The starting design is an 86-residue, three-helix minibinder against a pyridoxamine 5'-phosphate oxidase N-terminal domain-containing protein from Actinomycetes. All structures and binding outcomes here are computed predictions, not assay results.

Target: MEPLTPQARELLAGPNFAIVATTNADGSLQQTVVWAKERDGEIVFSSNTSRAKTRNLERDPNVSVLVIDRENGYRYSSIRGTARVEEAGANELIDELSHDYDGRPWPEEQPWKPRSTIVVTPARIIEH

Starting binder: SEEEEREETARELARLADIVIDALSEYVELSSSPQEKAEALVRIREARTRIIEIAIAGSPEADTLLDQLEAEGDKMWAIYEEEKAQ

Structure prediction before any mutation:
Amino acid sequence: MEPLTPQARELLAGPNFAIVATTNADGSLQQTVVWAKERDGEIVFSSNTSRAKTRNLERDPNVSVLVIDRENGYRYSSIRGTARVEEAGANELIDELSHDYDGRPWPEEQPWKPRSTIVVTPARIIEH
Amino acid sequence: SEEEEREETARELARLADIVIDALSEYVELSSSPQEKAEALVRIREARTRIIEIAIAGSPEADTLLDQLEAEGDKMWAIYEEEKAQ
Repeated sequence: MEPLTPQARELLAGPNFAIVATTNADGSLQQTVVWAKERDGEIVFSSNTSRAKTRNLERDPNVSVLVIDRENGYRYSSIRGTARVEEAGANELIDELSHDYDGRPWPEEQPWKPRSTIVVTPARIIEH
Repeated sequence: SEEEEREETARELARLADIVIDALSEYVELSSSPQEKAEALVRIREARTRIIEIAIAGSPEADTLLDQLEAEGDKMWAIYEEEKAQ
């Protein structure tokens, strides 16, 4: 298990987009773009409980997170790790991320699809 | 048999999908009372949770259904929000 590097921490501290890769039930890969940040040496990002990436991570916790410097696409941290899903505090996280990336509060959620937080424990990091 | 299990799962998914759509339709009715909305929300969340469990167990039909229900729910919600603004 490798801790987050200084570059990865720096990239996660700014409003850089992260690309998350998860494994579908049939073994193929899914990628999506998310807002992400560091929490106590781990990477956190928001999803909802019915989204494909959340279902994928419940089935197979192996995950890859690629964070790219939005001002220099040659500078990036590719982080592999394992994920877990948390429900408590999920609305607070998406609101924090909305402020960090868009400078505004997150709009009220649809009450019928609750938020979850995905937490990634880093294991291996490759950087450029 | 495996075929009987697949048919049973498909019937269960169809039943759960009907519950989600019917209850969401009730939730977004402007005339629905706060109590009716609360009861509909319980039915939506319980049915969605069951579909999610089936999807996590490896059902591609449940995976597809969840994507379809989210898209349908988003459309119904957008109409509801537009109606409230009038």

The binder sits across two neighbouring patches. At the first, its Leu24, Tyr27, Leu41, Ile44, Arg45, Arg48 and Trp77 gather around a target loop bearing Pro111 and Trp112. At the second, its Ile52, Ile56 and Leu66 rest along the target's stretch from Thr49 to Glu58. Acidic residues on binder helix 3 pair with target Arg51, Arg55 and Lys113. Each mutant is compared with its parent, the best design up to that point.

## Mutant 1: Ile52→Arg/Trp77→Asn

With Ile52→Arg/Trp77→Asn, predicted binding goes down. In the parent, Ile52 lies against target Thr49 and Ser50, while Trp77 covers target Gln110, Pro111 and Trp112. The mutant has no reliable bound model. Losing the broad indole ring is a plausible cost, but this pair alone cannot assign blame.

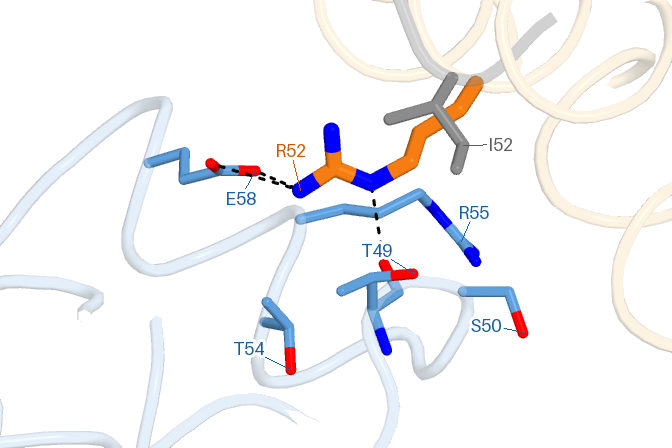
Ile52→Arg near target Thr49, Ser50 and Glu58, with the old side chain gray, the new one orange and target residues blue. In every panel, a dashed line is a polar contact in that particular model; only those that persist from model to model count as bonds in the text.

## Mutant 2: Leu24→Phe/Glu70→Lys

Engineered into the parent, Leu24→Phe/Glu70→Lys is predicted to loosen binding. Binder Leu24 touches target Trp112, and Glu70 hydrogen-bonds to target Ser50 and forms salt bridges with Arg51 and Lys113. The new contacts are uncertain, though a lysine facing those positive charges would probably be repelled.

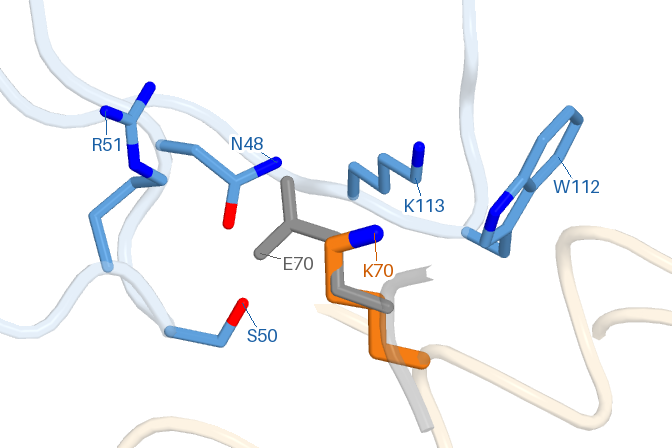
Glu70→Lys beside target Ser50, Arg51 and Lys113.

## Mutant 3: Ile52→Met

In terms of modelled binding, Ile52→Met is neither a gain nor a loss. Methionine keeps the contact with target Thr49 and trades Ser50 for Arg55, which binder Ile56 stops touching. This looks like an even exchange of packing, and the parent stays.

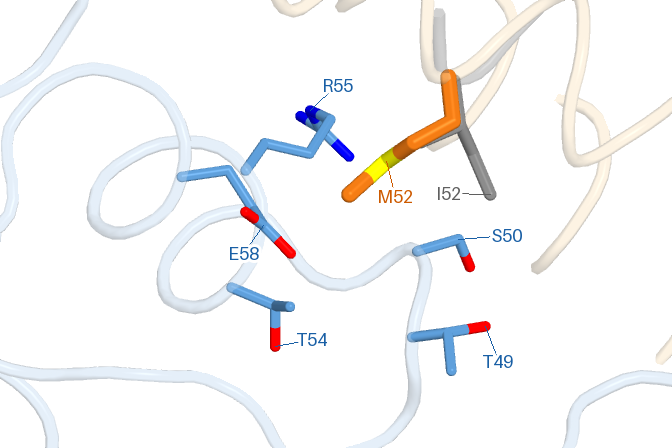
Ile52→Met with target Thr49, Ser50 and Arg55.

## Mutant 4: Tyr27→Glu/Asp74→Tyr

For the binder carrying Tyr27→Glu/Asp74→Tyr, computed association is strongly disfavored relative to the parent. The substitutions remove a ring that rests on target Pro111 and a carboxylate that pairs with target Lys113. No convincing complex emerges, and either loss could be responsible.

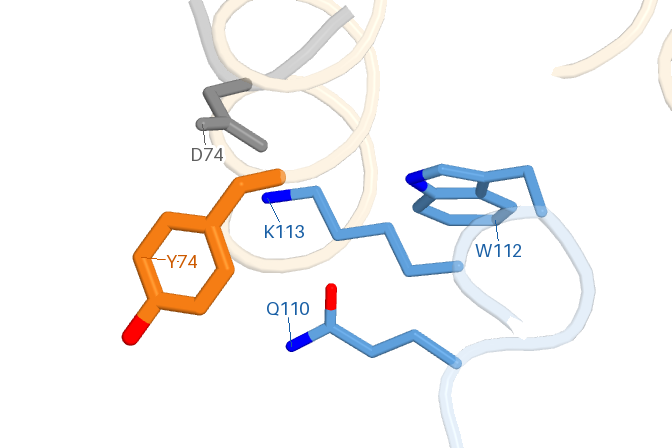
Asp74→Tyr near target Gln110, Trp112 and Lys113.

## Mutant 5: Arg45→Ile/Trp77→Ser

Predicted binding drops with Arg45→Ile/Trp77→Ser. Binder Arg45 donates a hydrogen bond to the backbone of target Pro111, which an isoleucine side chain cannot do, and serine offers little of Trp77's surface. Both may weaken the hold on the same loop, although the mutant's placement is unresolved.

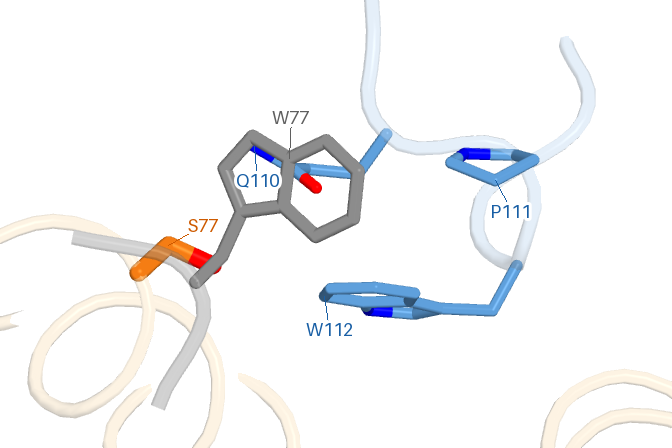
Trp77→Ser beside target Gln110, Pro111 and Trp112.

## Mutant 6: Leu66→Lys

Introducing Leu66→Lys into the parent is expected to weaken binding. The leucine, on helix 3, lies against target Arg55. There is no dependable geometry for the lysine, but putting a positive charge beside that arginine is the likely problem.

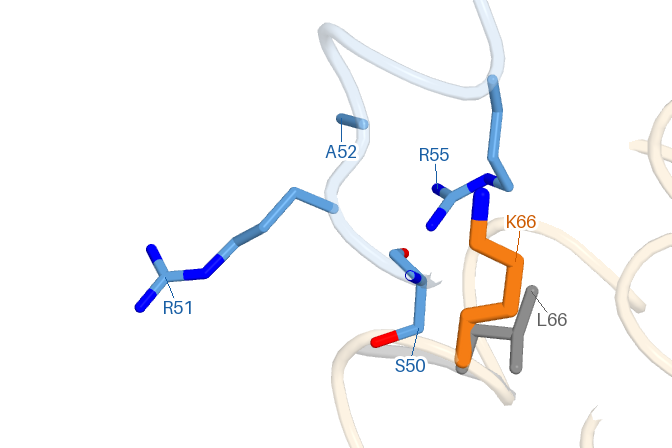
Leu66→Lys laid onto the parent's pose, with target Ser50, Arg51 and Arg55.

## Mutant 7: Leu66→Tyr/Asp74→Glu

Leu66→Tyr/Asp74→Glu is a step backward in predicted binding. A bulky ring replaces the leucine against target Arg55, and the acid paired with target Lys113 grows by one carbon. Charge is conserved, so poor fit is a reasonable guess, with no trustworthy pose to check it against.

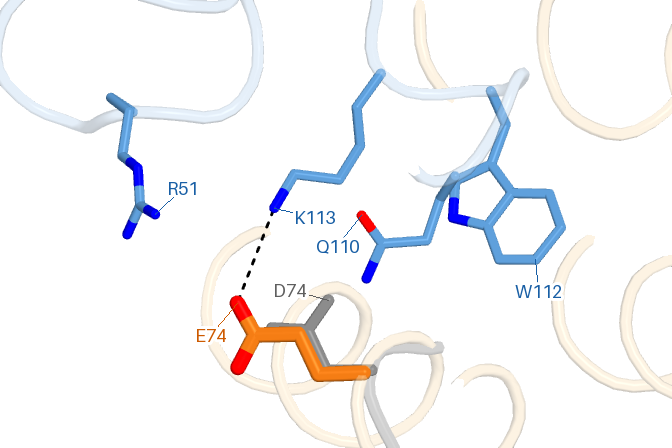
Asp74→Glu near target Gln110 and Lys113.

## Mutant 8: Ile56→Lys/Trp77→Phe

With Ile56→Lys/Trp77→Phe, modelled association is less favorable than the parent's. Binder Ile56 normally nestles against target Arg55 and Glu58, so lysine would meet both a like and an opposite charge. Phenylalanine offers the target loop a smaller ring than tryptophan. The complex is too uncertain to separate these effects.

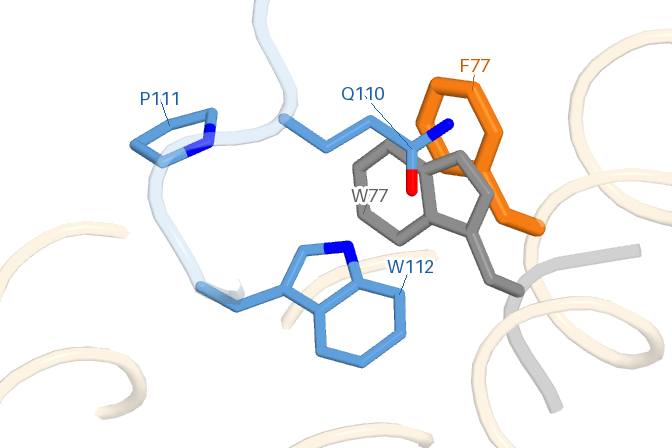
Trp77→Phe with target Gln110, Pro111 and Trp112.

## Mutant 9: Ile52→Arg

With Ile52→Arg alone, predicted binding goes up. Arginine still lies against target Thr49 and adds a hydrogen bond to its backbone and a salt bridge to target Glu58. These apparently outweigh the lost packing on target Ser50, and between binder Ile56 and target Arg55. This becomes the parent, and it points to Trp77→Asn as the liability in mutant 1.

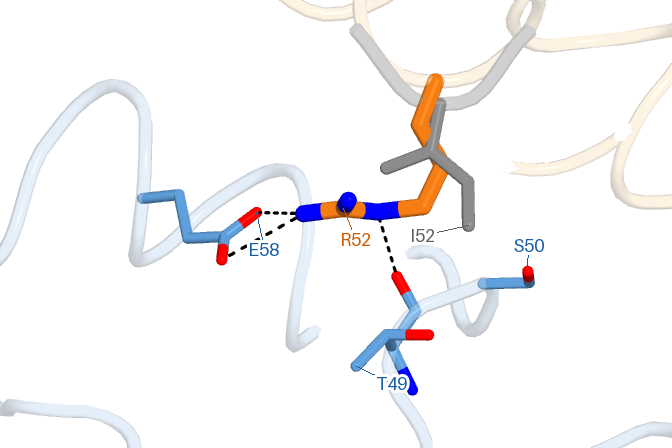
Ile52→Arg beside target Thr49, Ser50 and Glu58.

## Mutant 10: Glu70→Tyr/Lys84→Arg

Built into the new parent, Glu70→Tyr/Lys84→Arg loosens computed binding. Tyrosine touches target Asn48 and hydrogen-bonds to Arg51 and Lys113, but gives up glutamate's salt bridges to those two. Binder position 84 pairs with target Glu108 either way. The missing negative charge is therefore the likelier cause, despite the added contacts.

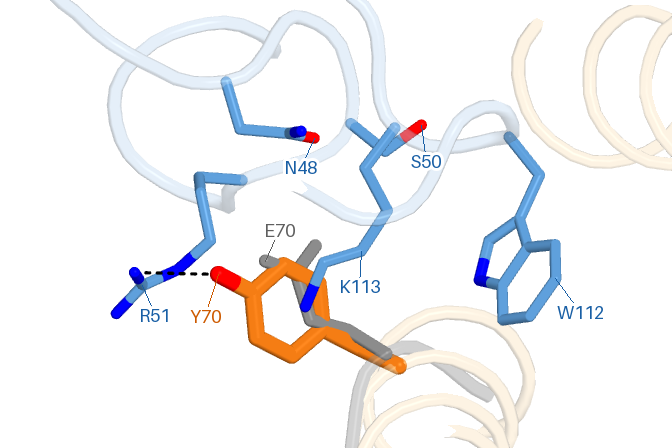
Glu70→Tyr among target Asn48, Arg51 and Lys113.

## Mutant 11: Arg52→His/Trp77→Leu

For predicted binding, Arg52→His/Trp77→Leu is a large step backward. Histidine is shorter and mostly neutral, so it is unlikely to reproduce arginine's links to target Thr49 and Glu58, while leucine lacks the flat face that covers the target loop. The binder finds no well-defined position, perhaps because both patches suffer together.

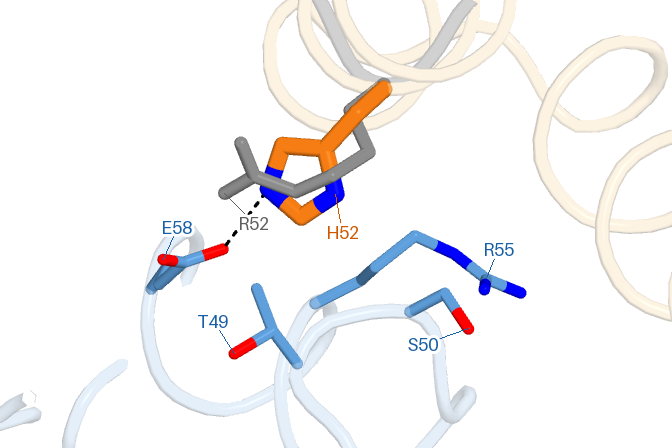
Arg52→His near target Thr49, Arg55 and Glu58.

## Mutant 12: Trp77→Tyr

For the binder carrying Trp77→Tyr, association is predicted to be less favorable than the parent's. Tyrosine's contacts cannot be assigned with confidence, but this substitution isolates position 77. An aromatic ring alone seems insufficient, and target Gln110, Pro111 and Trp112 probably suit the size and shape of indole.

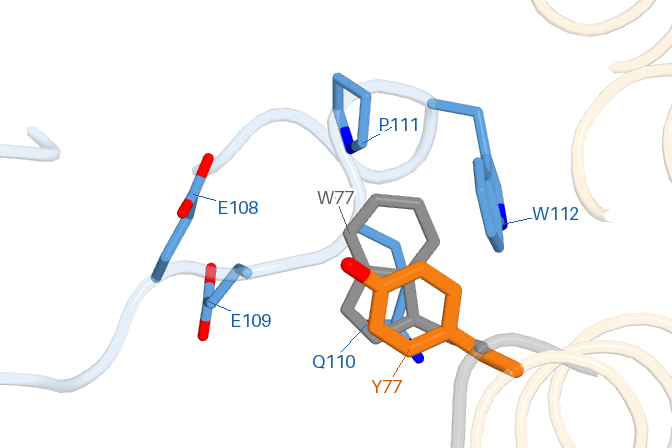
Trp77→Tyr along the target loop from Glu108 to Trp112.

## Mutant 13: Leu66→Met/Glu70→Asp

Computed binding rises with Leu66→Met/Glu70→Asp. Methionine keeps target Arg55 and also reaches Ser50. Aspartate hydrogen-bonds to that serine, though glutamate's salt bridges to target Arg51 and Lys113 are absent in this model. Binder Arg52 and Ile56 gain packing against target Arg55, as does Tyr27 against target Trp112, suggesting a better overall seating. Neither substitution can claim the gain alone, and both carry forward.

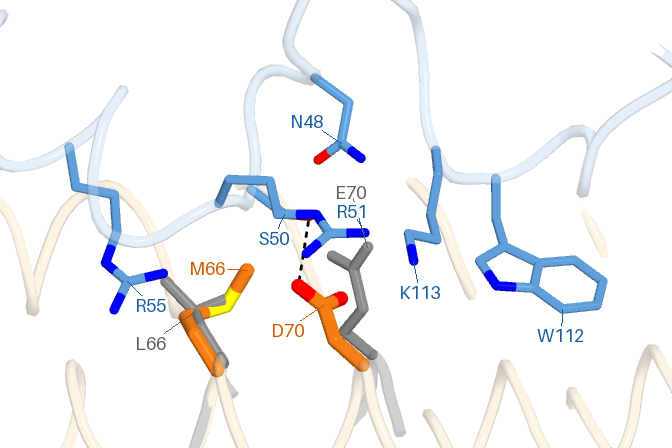
Leu66→Met/Glu70→Asp with target Ser50, Arg51, Arg55 and Lys113.

## Mutant 14: Met66→Ala/Asp74→Asn

Placed in this parent, Met66→Ala/Asp74→Asn weakens predicted binding. Alanine loses target Ser50 and only grazes Arg55. Asparagine hydrogen-bonds to target Gln110 and Lys113 but cannot keep the salt bridge to the lysine. Binder Asp70 picks up that pairing, apparently without making up for the losses.

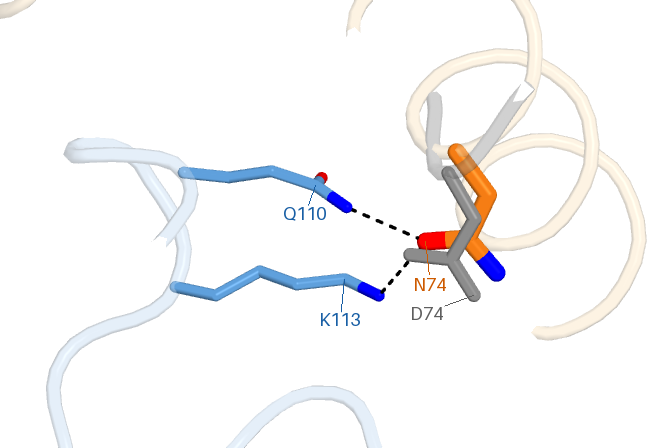
Asp74→Asn beside target Gln110 and Lys113.

## Mutant 15: Arg48→Leu/Gly73→Ser

In terms of modelled binding, Arg48→Leu/Gly73→Ser improves on the parent. Leucine stays against target Trp112 but forfeits arginine's hydrogen bonds to that residue's backbone and to target Ser50. Where glycine hardly reached the target loop, serine hydrogen-bonds to Gln110, Trp112 and Lys113. Binder Asp70 also engages target Ser50 and Lys113 more fully. The loop may settle closer to helix 3, through either substitution or both, and the pair is kept.

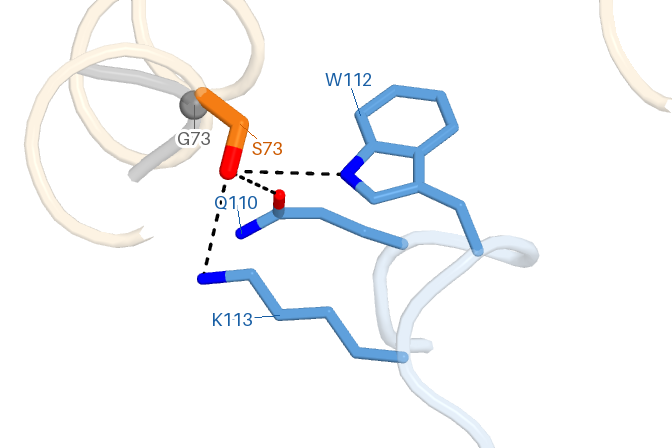
Gly73→Ser with target Gln110, Trp112 and Lys113.

## Mutant 16: Asp70→Glu

With Asp70→Glu, predicted association is heavily disfavored. In this parent, Asp70 hydrogen-bonds to target Ser50 and pairs with both Arg51 and Lys113, whereas the mutant yields no credible pose. Glutamate was accommodated in the starting design, so context seems to matter: the intervening substitutions may leave no room for the longer acid.

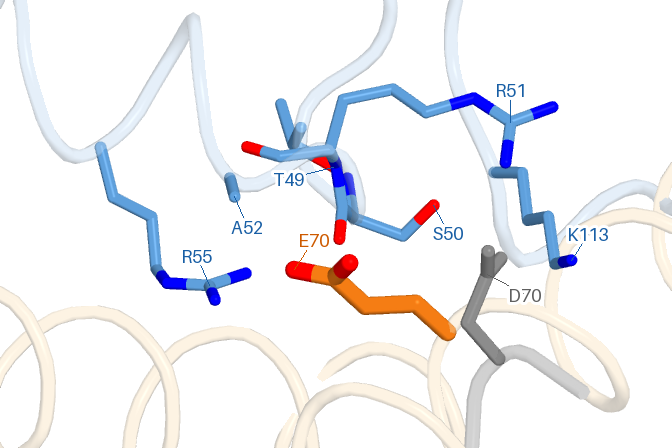
Asp70→Glu laid onto the parent's pose, near target Ser50, Arg51 and Lys113.

## Mutant 17: Leu24→Phe/Arg52→Asn

Expected binding falls with Leu24→Phe/Arg52→Asn. Phenylalanine touches target Trp112 as leucine did, though binder Ser73 loses its hydrogen bond there. Asparagine retains target Arg55 but loses Thr49 and the Glu58 salt bridge, and binder Glu81 ends up near the like-charged target Glu108. Losing arginine is the clearest suspect, but Phe24 is never tested alone.

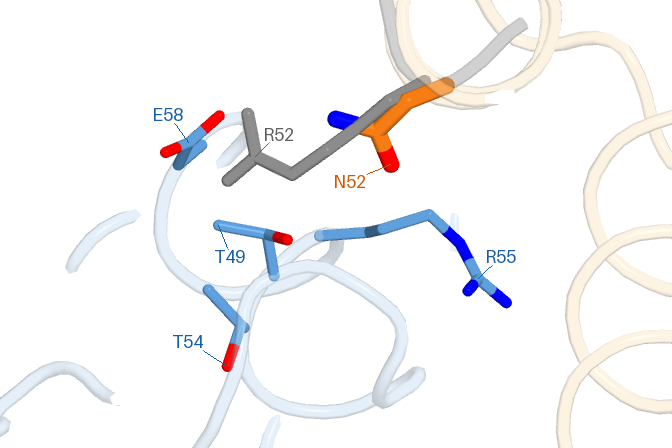
Arg52→Asn beside target Thr49, Arg55 and Glu58.

## Mutant 18: Thr64→Arg/Glu81→Met

Engineered into the parent, Thr64→Arg/Glu81→Met tightens predicted binding. Glu81 had no persistent partner, whereas methionine lies against target Glu108. Binder Trp77 now reaches that glutamate and Lys84 forms a salt bridge with it, although Ser73 loses its hydrogen bond to target Trp112. Removing a nearby negative charge may let Glu108 approach. Position 64 makes no lasting contact before or after, but an indirect contribution is possible. Both substitutions are kept.

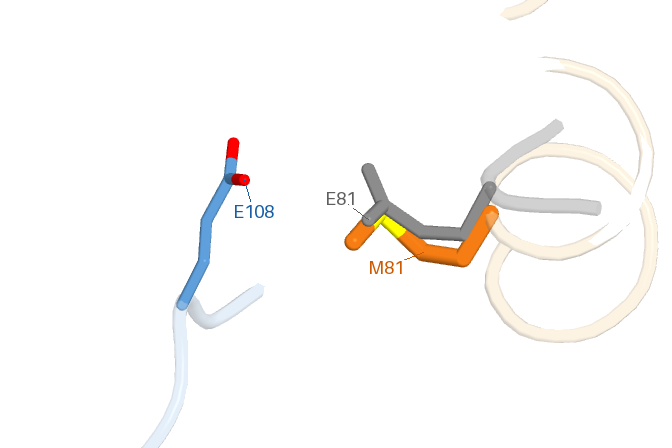
Glu81→Met next to target Glu108.

## The resulting design and what the target favors

Mutant 18 is the best design overall, with far better predicted binding than the start. It carries Arg48→Leu/Ile52→Arg/Thr64→Arg/Leu66→Met/Glu70→Asp/Gly73→Ser/Glu81→Met.

Final binder: SEEEEREETARELARLADIVIDALSEYVELSSSPQEKAEALVRIREALTRIREIAIAGSPEADRLMDQLDAESDKMWAIYMEEKAQ

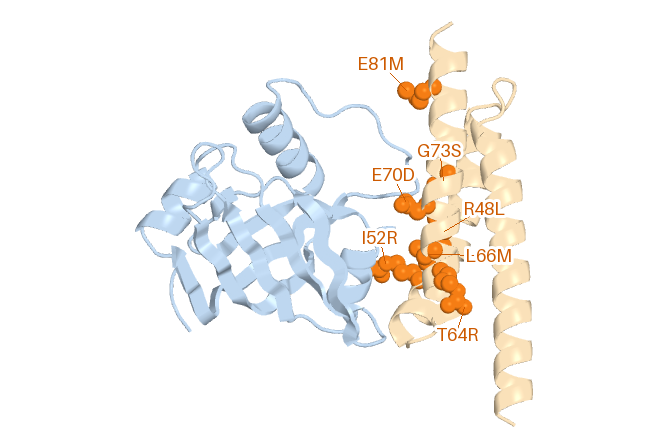
The final complex, with the target pale blue, the binder pale orange and side chains that differ from the start as orange spheres.

Around target Pro111 and Trp112, the predictions favor a hydrophobic cradle of binder Leu24, Tyr27, Leu41, Ile44, Leu48 and Trp77, edged with hydrogen bonds from Arg45 and Ser73. Tryptophan is preferred at 77, where every mutant with a replacement fares worse. Beside target Glu108, the best design offers nonpolar Met81 and positive Lys84.

At the other patch, they favor arginine at binder position 52, long enough to link target Thr49 and Glu58, and flexible or branched nonpolar side chains at 66 and 56 against target Arg55. The target's basic Arg51, Arg55, Arg59 and Lys113 are met by aspartates at binder positions 63, 67, 70 and 74.

The predictions argue against lysine at 66, shrinking Trp77, and lengthening Asp70 once its neighbours have changed. Less directly, since the evidence comes from paired substitutions, they also discourage short side chains at 52 or 66 and removing the negative charge at 70 or 74.